Engineer: A helical arginine, ringed by binder side chains, marks the site on our target, a winged helix-turn-helix domain-containing protein from Bacteroidales.

The target sequence is MDKSTIGENAGIVWRTLHDNTFSWEELLRHTGLNPLELACAVGWLAREDKITVSYRNGILHFGTYHETYY

The starting nanobody, numbered sequentially along its chain, is QGQLVESGGGLVQPGGSLRLSCADAGSGYRIILMGWYRQAPGKERELVARIINSGTKIYADFVKGRFTISRDNAKSTLYLQMNSLKPEDTAMYYCAKLVRVAPLFYNEYWGQGTRVTVSA

This is the structural model for those sequences.
Amino acid sequence: MDKSTIGENAGIVWRTLHDNTFSWEELLRHTGLNPLELACAVGWLAREDKITVSYRNGILHFGTYHETYY
Amino acid sequence: QGQLVESGGGLVQPGGSLRLSCADAGSGYRIILMGWYRQAPGKERELVARIINSGTKIYADFVKGRFTISRDNAKSTLYLQMNSLKPEDTAMYYCAKLVRVAPLFYNEYWGQGTRVTVSA
């Protein structure tokens, strides 16, 4: 897995988070990525401040900074 | 903008089938994912099915095995085989693709839509 692949996976994650906030488990299902792929993609997005990361009742959740209608 | 053109929509009876096609003229950028979305009158656009660059397919819960997304790379065409159609499947169906144009920049391109009407 190289930097180009991580960047493409980040796009998949970012688009998936476009209309909803997801837990880690939900994000695995909705992106089709394995845990290593997802972790690298989320890290990429988080480093560049493209997503939100929060806890809800002790469970890690991910979202975007804006709700989008497309 | 004219990079995606949908076809194959129409009027069909409940229980029928349709195959939607989406011709992609290309952009020079690597496609990260492609998908089918639908929008019924007065409702928000919703994901139907998505195929990511690894070939993994993701379906909305309402699909319940009735639709199959596929891609013919040689023809640069995305398909949606729709079986066991129901009146609630009536909508405009849109094809979309996501490309990576720079390290942290993605563009999403949409077709104009093809209408599917499922009427008793």

Analyst: All structures and binding effects here are computed from modelled interfaces, not measured.

Engineer: I58, in the binder's CDR2, rests against target H30 and T31. Would dropping I58Q from the panel mean missing a better binder?

Analyst: No, predicted binding declines. No reliable pose emerges, perhaps because this spot prefers a nonpolar side chain. The start remains the reference, the best design so far, on which each candidate is built and judged.

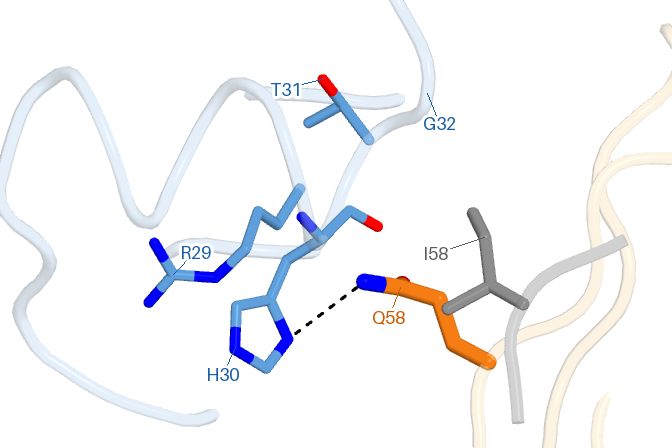
I58Q near target H30 and T31, with the old side chain gray, the new one orange and target residues blue. Dashes in these pictures mark polar contacts in a single prediction; only those that persist from model to model count as bonds in the text.

Engineer: Binder K57 has no steady contact, while Y106 in CDR3 hydrogen-bonds to the target's G7 and G11 backbone and touches G11 and W14. How would K57I with Y106F change engagement?

Analyst: It weakens modelled engagement and leaves the pose uncertain. Losing the tyrosine hydroxyl is a plausible cause, but the mutations aren't separated.

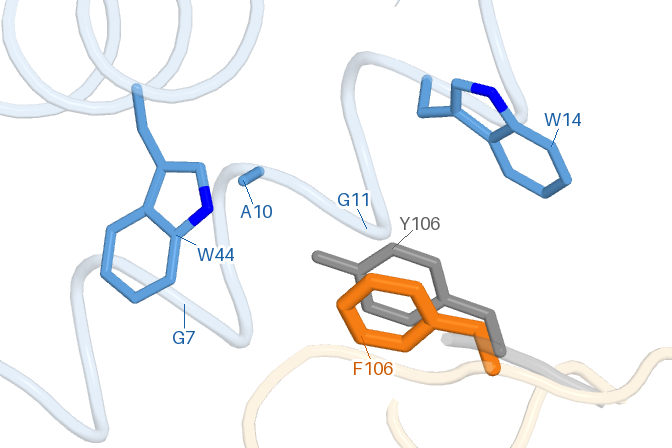
Y106F beside target G7, G11 and W14.

Engineer: Binder T56, in CDR2, only grazes target G32. What would you anticipate from T56Y?

Analyst: A predicted improvement, making this the reference. The tyrosine hydrogen-bonds to the target's R29 backbone and lies against R29, T31 and G32. Its longer reach apparently outweighs binder I58 and L98 losing touch with target T31 and G11, respectively.

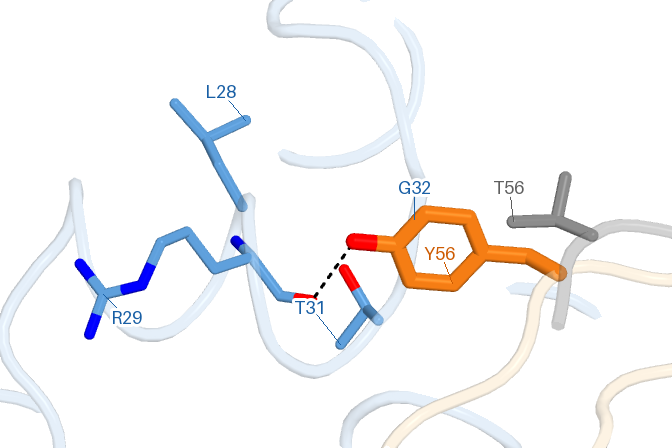
T56Y beside target R29, T31 and G32.

Engineer: Binder R30 in CDR1 forms a salt bridge with target E8, and L104 in CDR3 touches target W44, E48 and K50. What happens with R30Y plus L104W?

Analyst: Predicted binding falls sharply, with no dependable pose. Tryptophan may crowd its patch, or tyrosine may suit the acidic partner poorly; neither can be singled out.

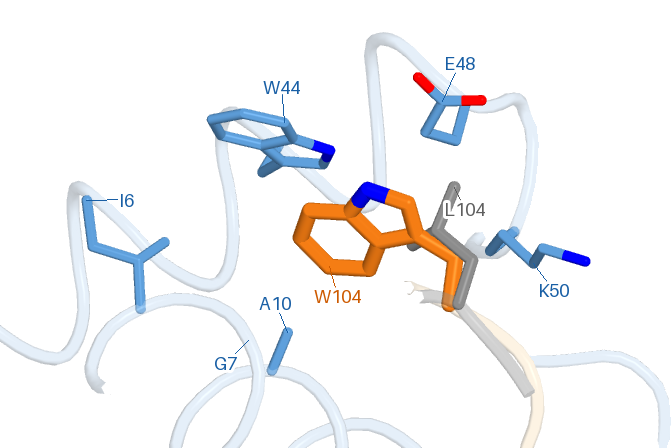
L104W among target W44, E48 and K50.

Engineer: What consequence does R30K have, at that same bridge to target E8?

Analyst: Computed binding is about unchanged, so the reference stays. Lysine keeps the charge and the bridge, which probably makes it an even swap. Binder I32 trades target I12 for G11.

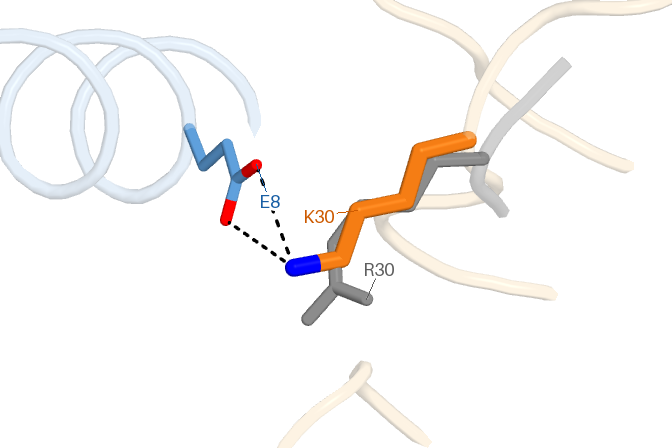
R30K next to target E8.

Engineer: Would you expect Y106R to help, replacing the ring that meets target G7, G11 and W14?

Analyst: No, it is expected to hinder engagement severely, and no convincing pose appears. Glycines leave the helix surface exposed, and a flat ring probably covers it better than a flexible, charged chain.

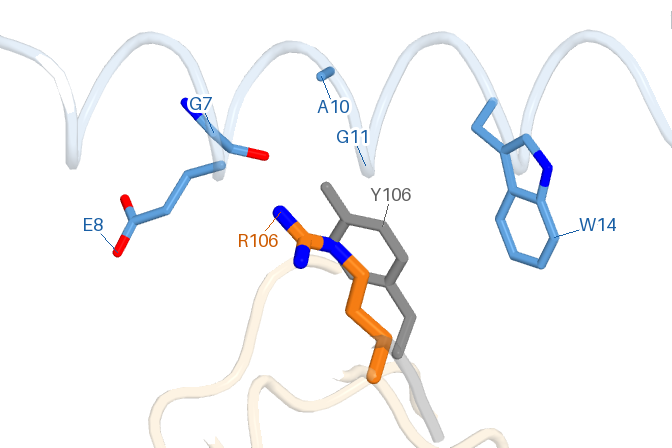
Y106R laid onto the reference pose, near target G7, G11 and W14.

Engineer: Binder I32, in CDR1, sits against target E8 and I12. Would I miss a better binder by skipping I32M?

Analyst: No, predicted binding drops steeply. The pose is unresolved, but compact, branched isoleucine may fit against this helix where the longer methionine cannot.

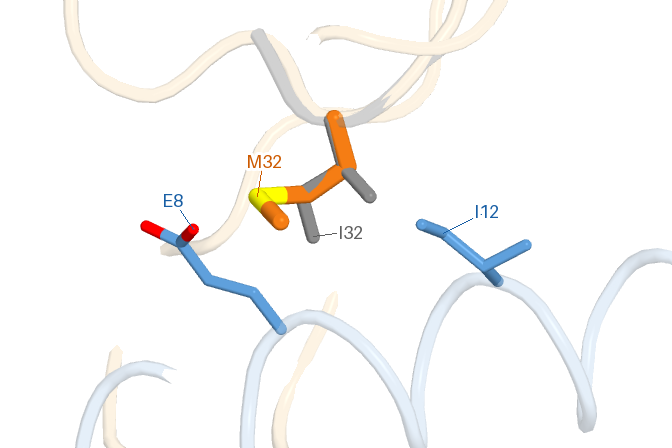
I32M laid onto the reference pose, beside target E8 and I12.

Engineer: Binder Y56 covers target R29, T31 and G32. How would Y56S change engagement?

Analyst: It weakens predicted engagement. Serine merely brushes target G32, although binder I58 regains target T31. Like threonine, it seems too short to reach the backbone hydrogen bond.

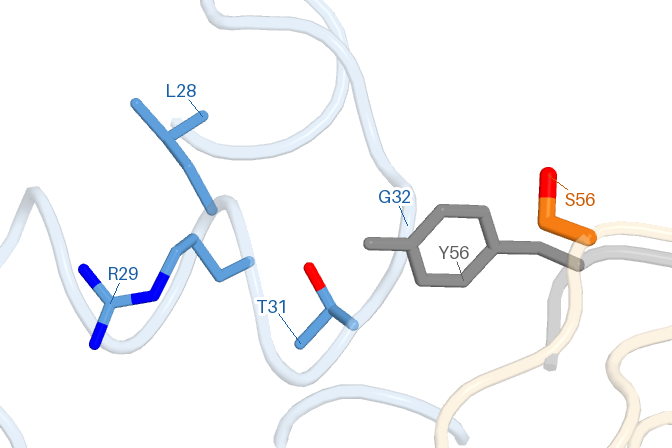
Y56S near target R29, T31 and G32.

Engineer: Binder R50, in CDR2, lies near the like-charged target R15 and, in the reference, pairs with target D19. What do you anticipate from R50Y?

Analyst: A large predicted decline, without a trustworthy pose. The salt bridge may be worth more than relief from the repulsion, or the ring may not fit.

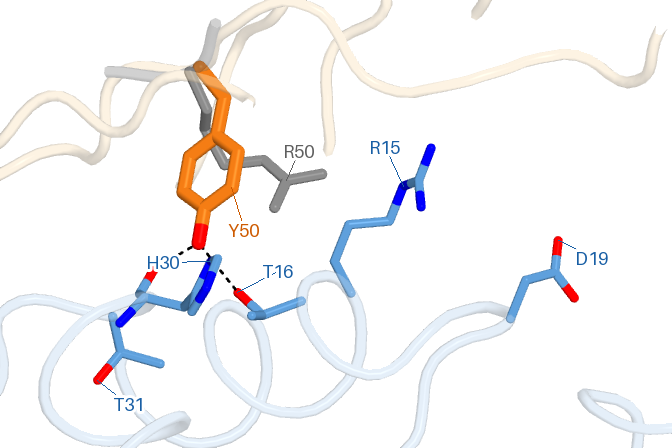
R50Y near target R15, T16 and D19.

Engineer: Binder R30 bridges to target E8, while binder F105 has no lasting contact. What happens in the candidate with R30K and F105D?

Analyst: Predicted binding goes up, and both mutations enter the reference. Lysine keeps the bridge, and binder L98 regains target G11. Since R30K alone is neutral, F105D seems responsible, alone or in combination. The aspartate makes no steady contact either, so the contacts don't readily explain the gain.

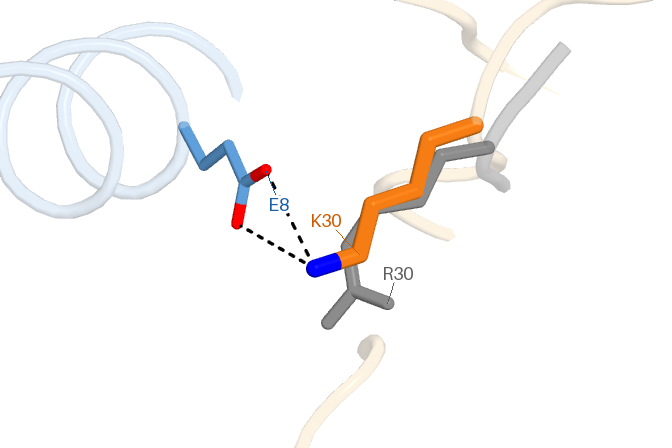
R30K beside target E8.

Engineer: Binder E108, in CDR3, lies along target R15 and forms a salt bridge with it. What consequence does E108D have?

Analyst: Modelled binding becomes weaker. Aspartate keeps the bridge but loses the packing, suggesting that glutamate's extra methylene matters.

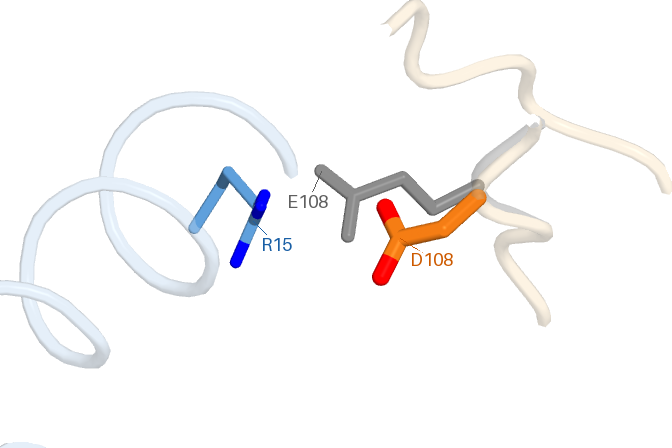
E108D beside target R15.

Engineer: Binder R100, in CDR3, hydrogen-bonds to the target's S4 backbone and touches its G7. Would you expect R100P to help?

Analyst: No, predicted engagement suffers badly, and no firm pose emerges. Proline cannot donate that hydrogen bond, and its rigid backbone may distort the loop.

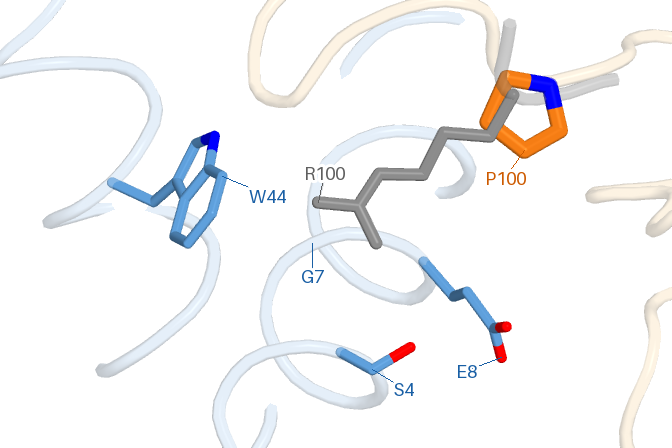
R100P laid onto the reference pose, near target S4, G7 and E8.

Engineer: R100M replaces that same arginine by target S4 and G7. Would dropping it mean missing a better binder?

Analyst: Yes, it is predicted to bind better and becomes the reference. Methionine lies against target G7 and E8, so nonpolar packing seems to outweigh the lost hydrogen bond. Among other shifts, binder P103 gains target W44, and binder L104 gains target L45.

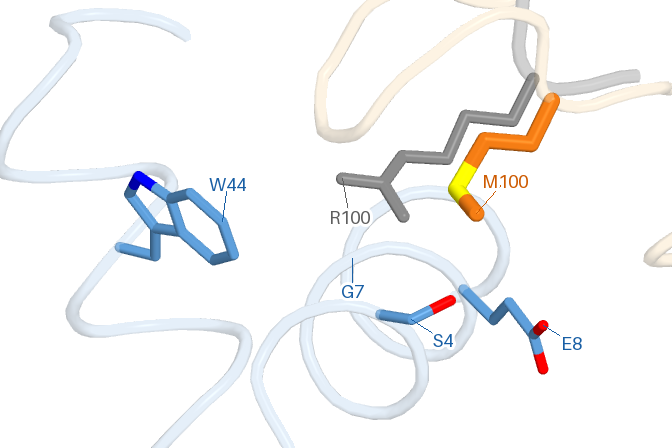
R100M near target S4, G7 and E8.

Engineer: Binder L104 now touches target W44, L45 and E48. How would L104V change engagement?

Analyst: It weakens computed engagement. Valine trades target L45 for K50, and binder P103 loses target W44. The shorter side chain probably fills this hydrophobic patch less well.

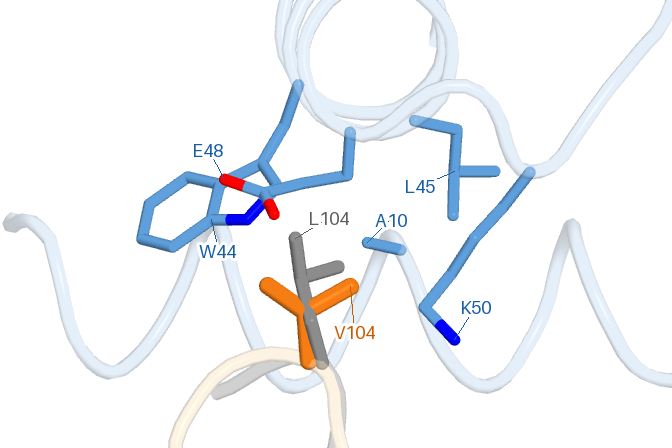
L104V among target W44, L45, E48 and K50.

Engineer: Binder K30 holds the salt bridge to target E8. What would you anticipate from K30S?

Analyst: Essentially no predicted change, so the reference keeps lysine. Serine hardly reaches target E8, while binder L47 and L98 pick up target D19 and G11, respectively. Either the bridge contributes little or those contacts compensate.

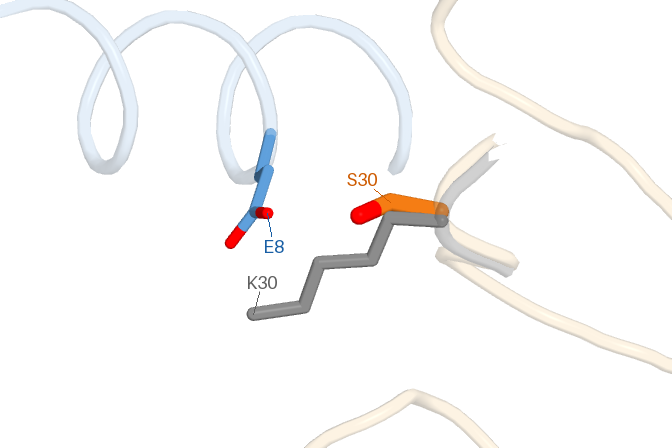
K30S next to target E8.

Engineer: Binder P103 leans on target W44, and binder E108 pairs with target R15. What happens with P103R plus E108Q?

Analyst: Predicted binding goes far down. The new arginine finds no steady partner, and glutamine keeps the packing but swaps the salt bridge for a hydrogen bond. Binder M100 also loses target G7, and binder L104 loses target L45. Lost charge pairing, a reshaped loop or both could be responsible.

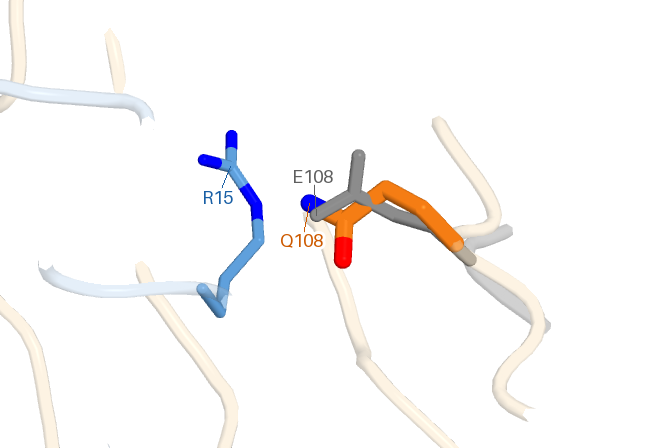
E108Q beside target R15.

Engineer: Binder Y106 still meets target G7, G11 and W14. Would you expect Y106T to help?

Analyst: No, modelled engagement is much weaker, with no credible pose. Threonine has a hydroxyl, but probably lacks the reach and flat surface needed here.

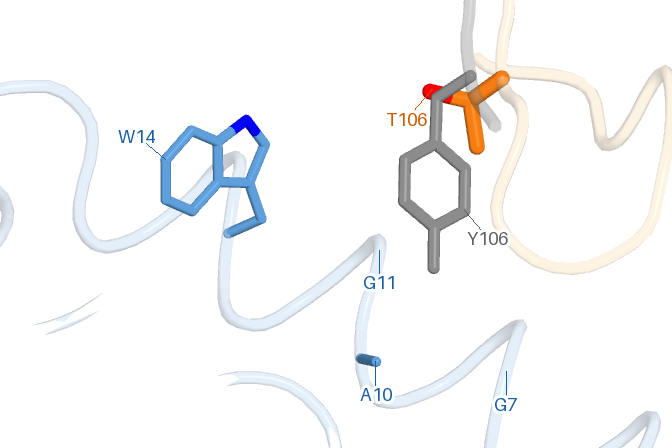
Y106T near target G7, G11 and W14.

Engineer: Which candidate comes out best overall?

Analyst: The one carrying R30K, T56Y, R100M and F105D. It is predicted to bind far better than the start, with a confidently modelled interface.

Its sequence is QGQLVESGGGLVQPGGSLRLSCADAGSGYKIILMGWYRQAPGKERELVARIINSGYKIYADFVKGRFTISRDNAKSTLYLQMNSLKPEDTAMYYCAKLVMVAPLDYNEYWGQGTRVTVSA

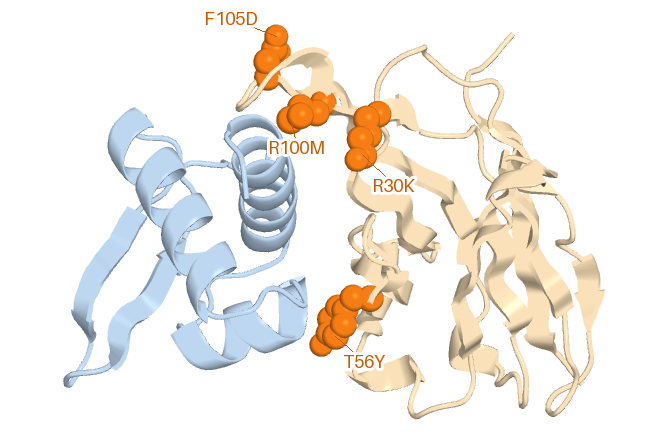
The final complex, with the target pale blue, the binder pale orange and side chains that differ from the start as orange spheres.

Engineer: So what does this target want from a binder?

Analyst: The predictions favor close cover of the target helix around G7 and G11, using tyrosine at binder position 106, methionine at 100 and isoleucine at 32. On the flanks, they favor leucine at binder 104 against target W44 and L45, tyrosine at 56 reaching the target's R29 backbone, and isoleucine at 58 against target H30.

For charge, they favor binder E108 facing target R15 and binder R50 facing target D19. Binder position 30 accepts arginine, lysine or serine, and aspartate at 105 appears useful without a steady contact. They argue against shortening the binder's side chains at 56, 104 or 108, putting proline at 100 or methionine at 32, and giving up the tyrosine at 106.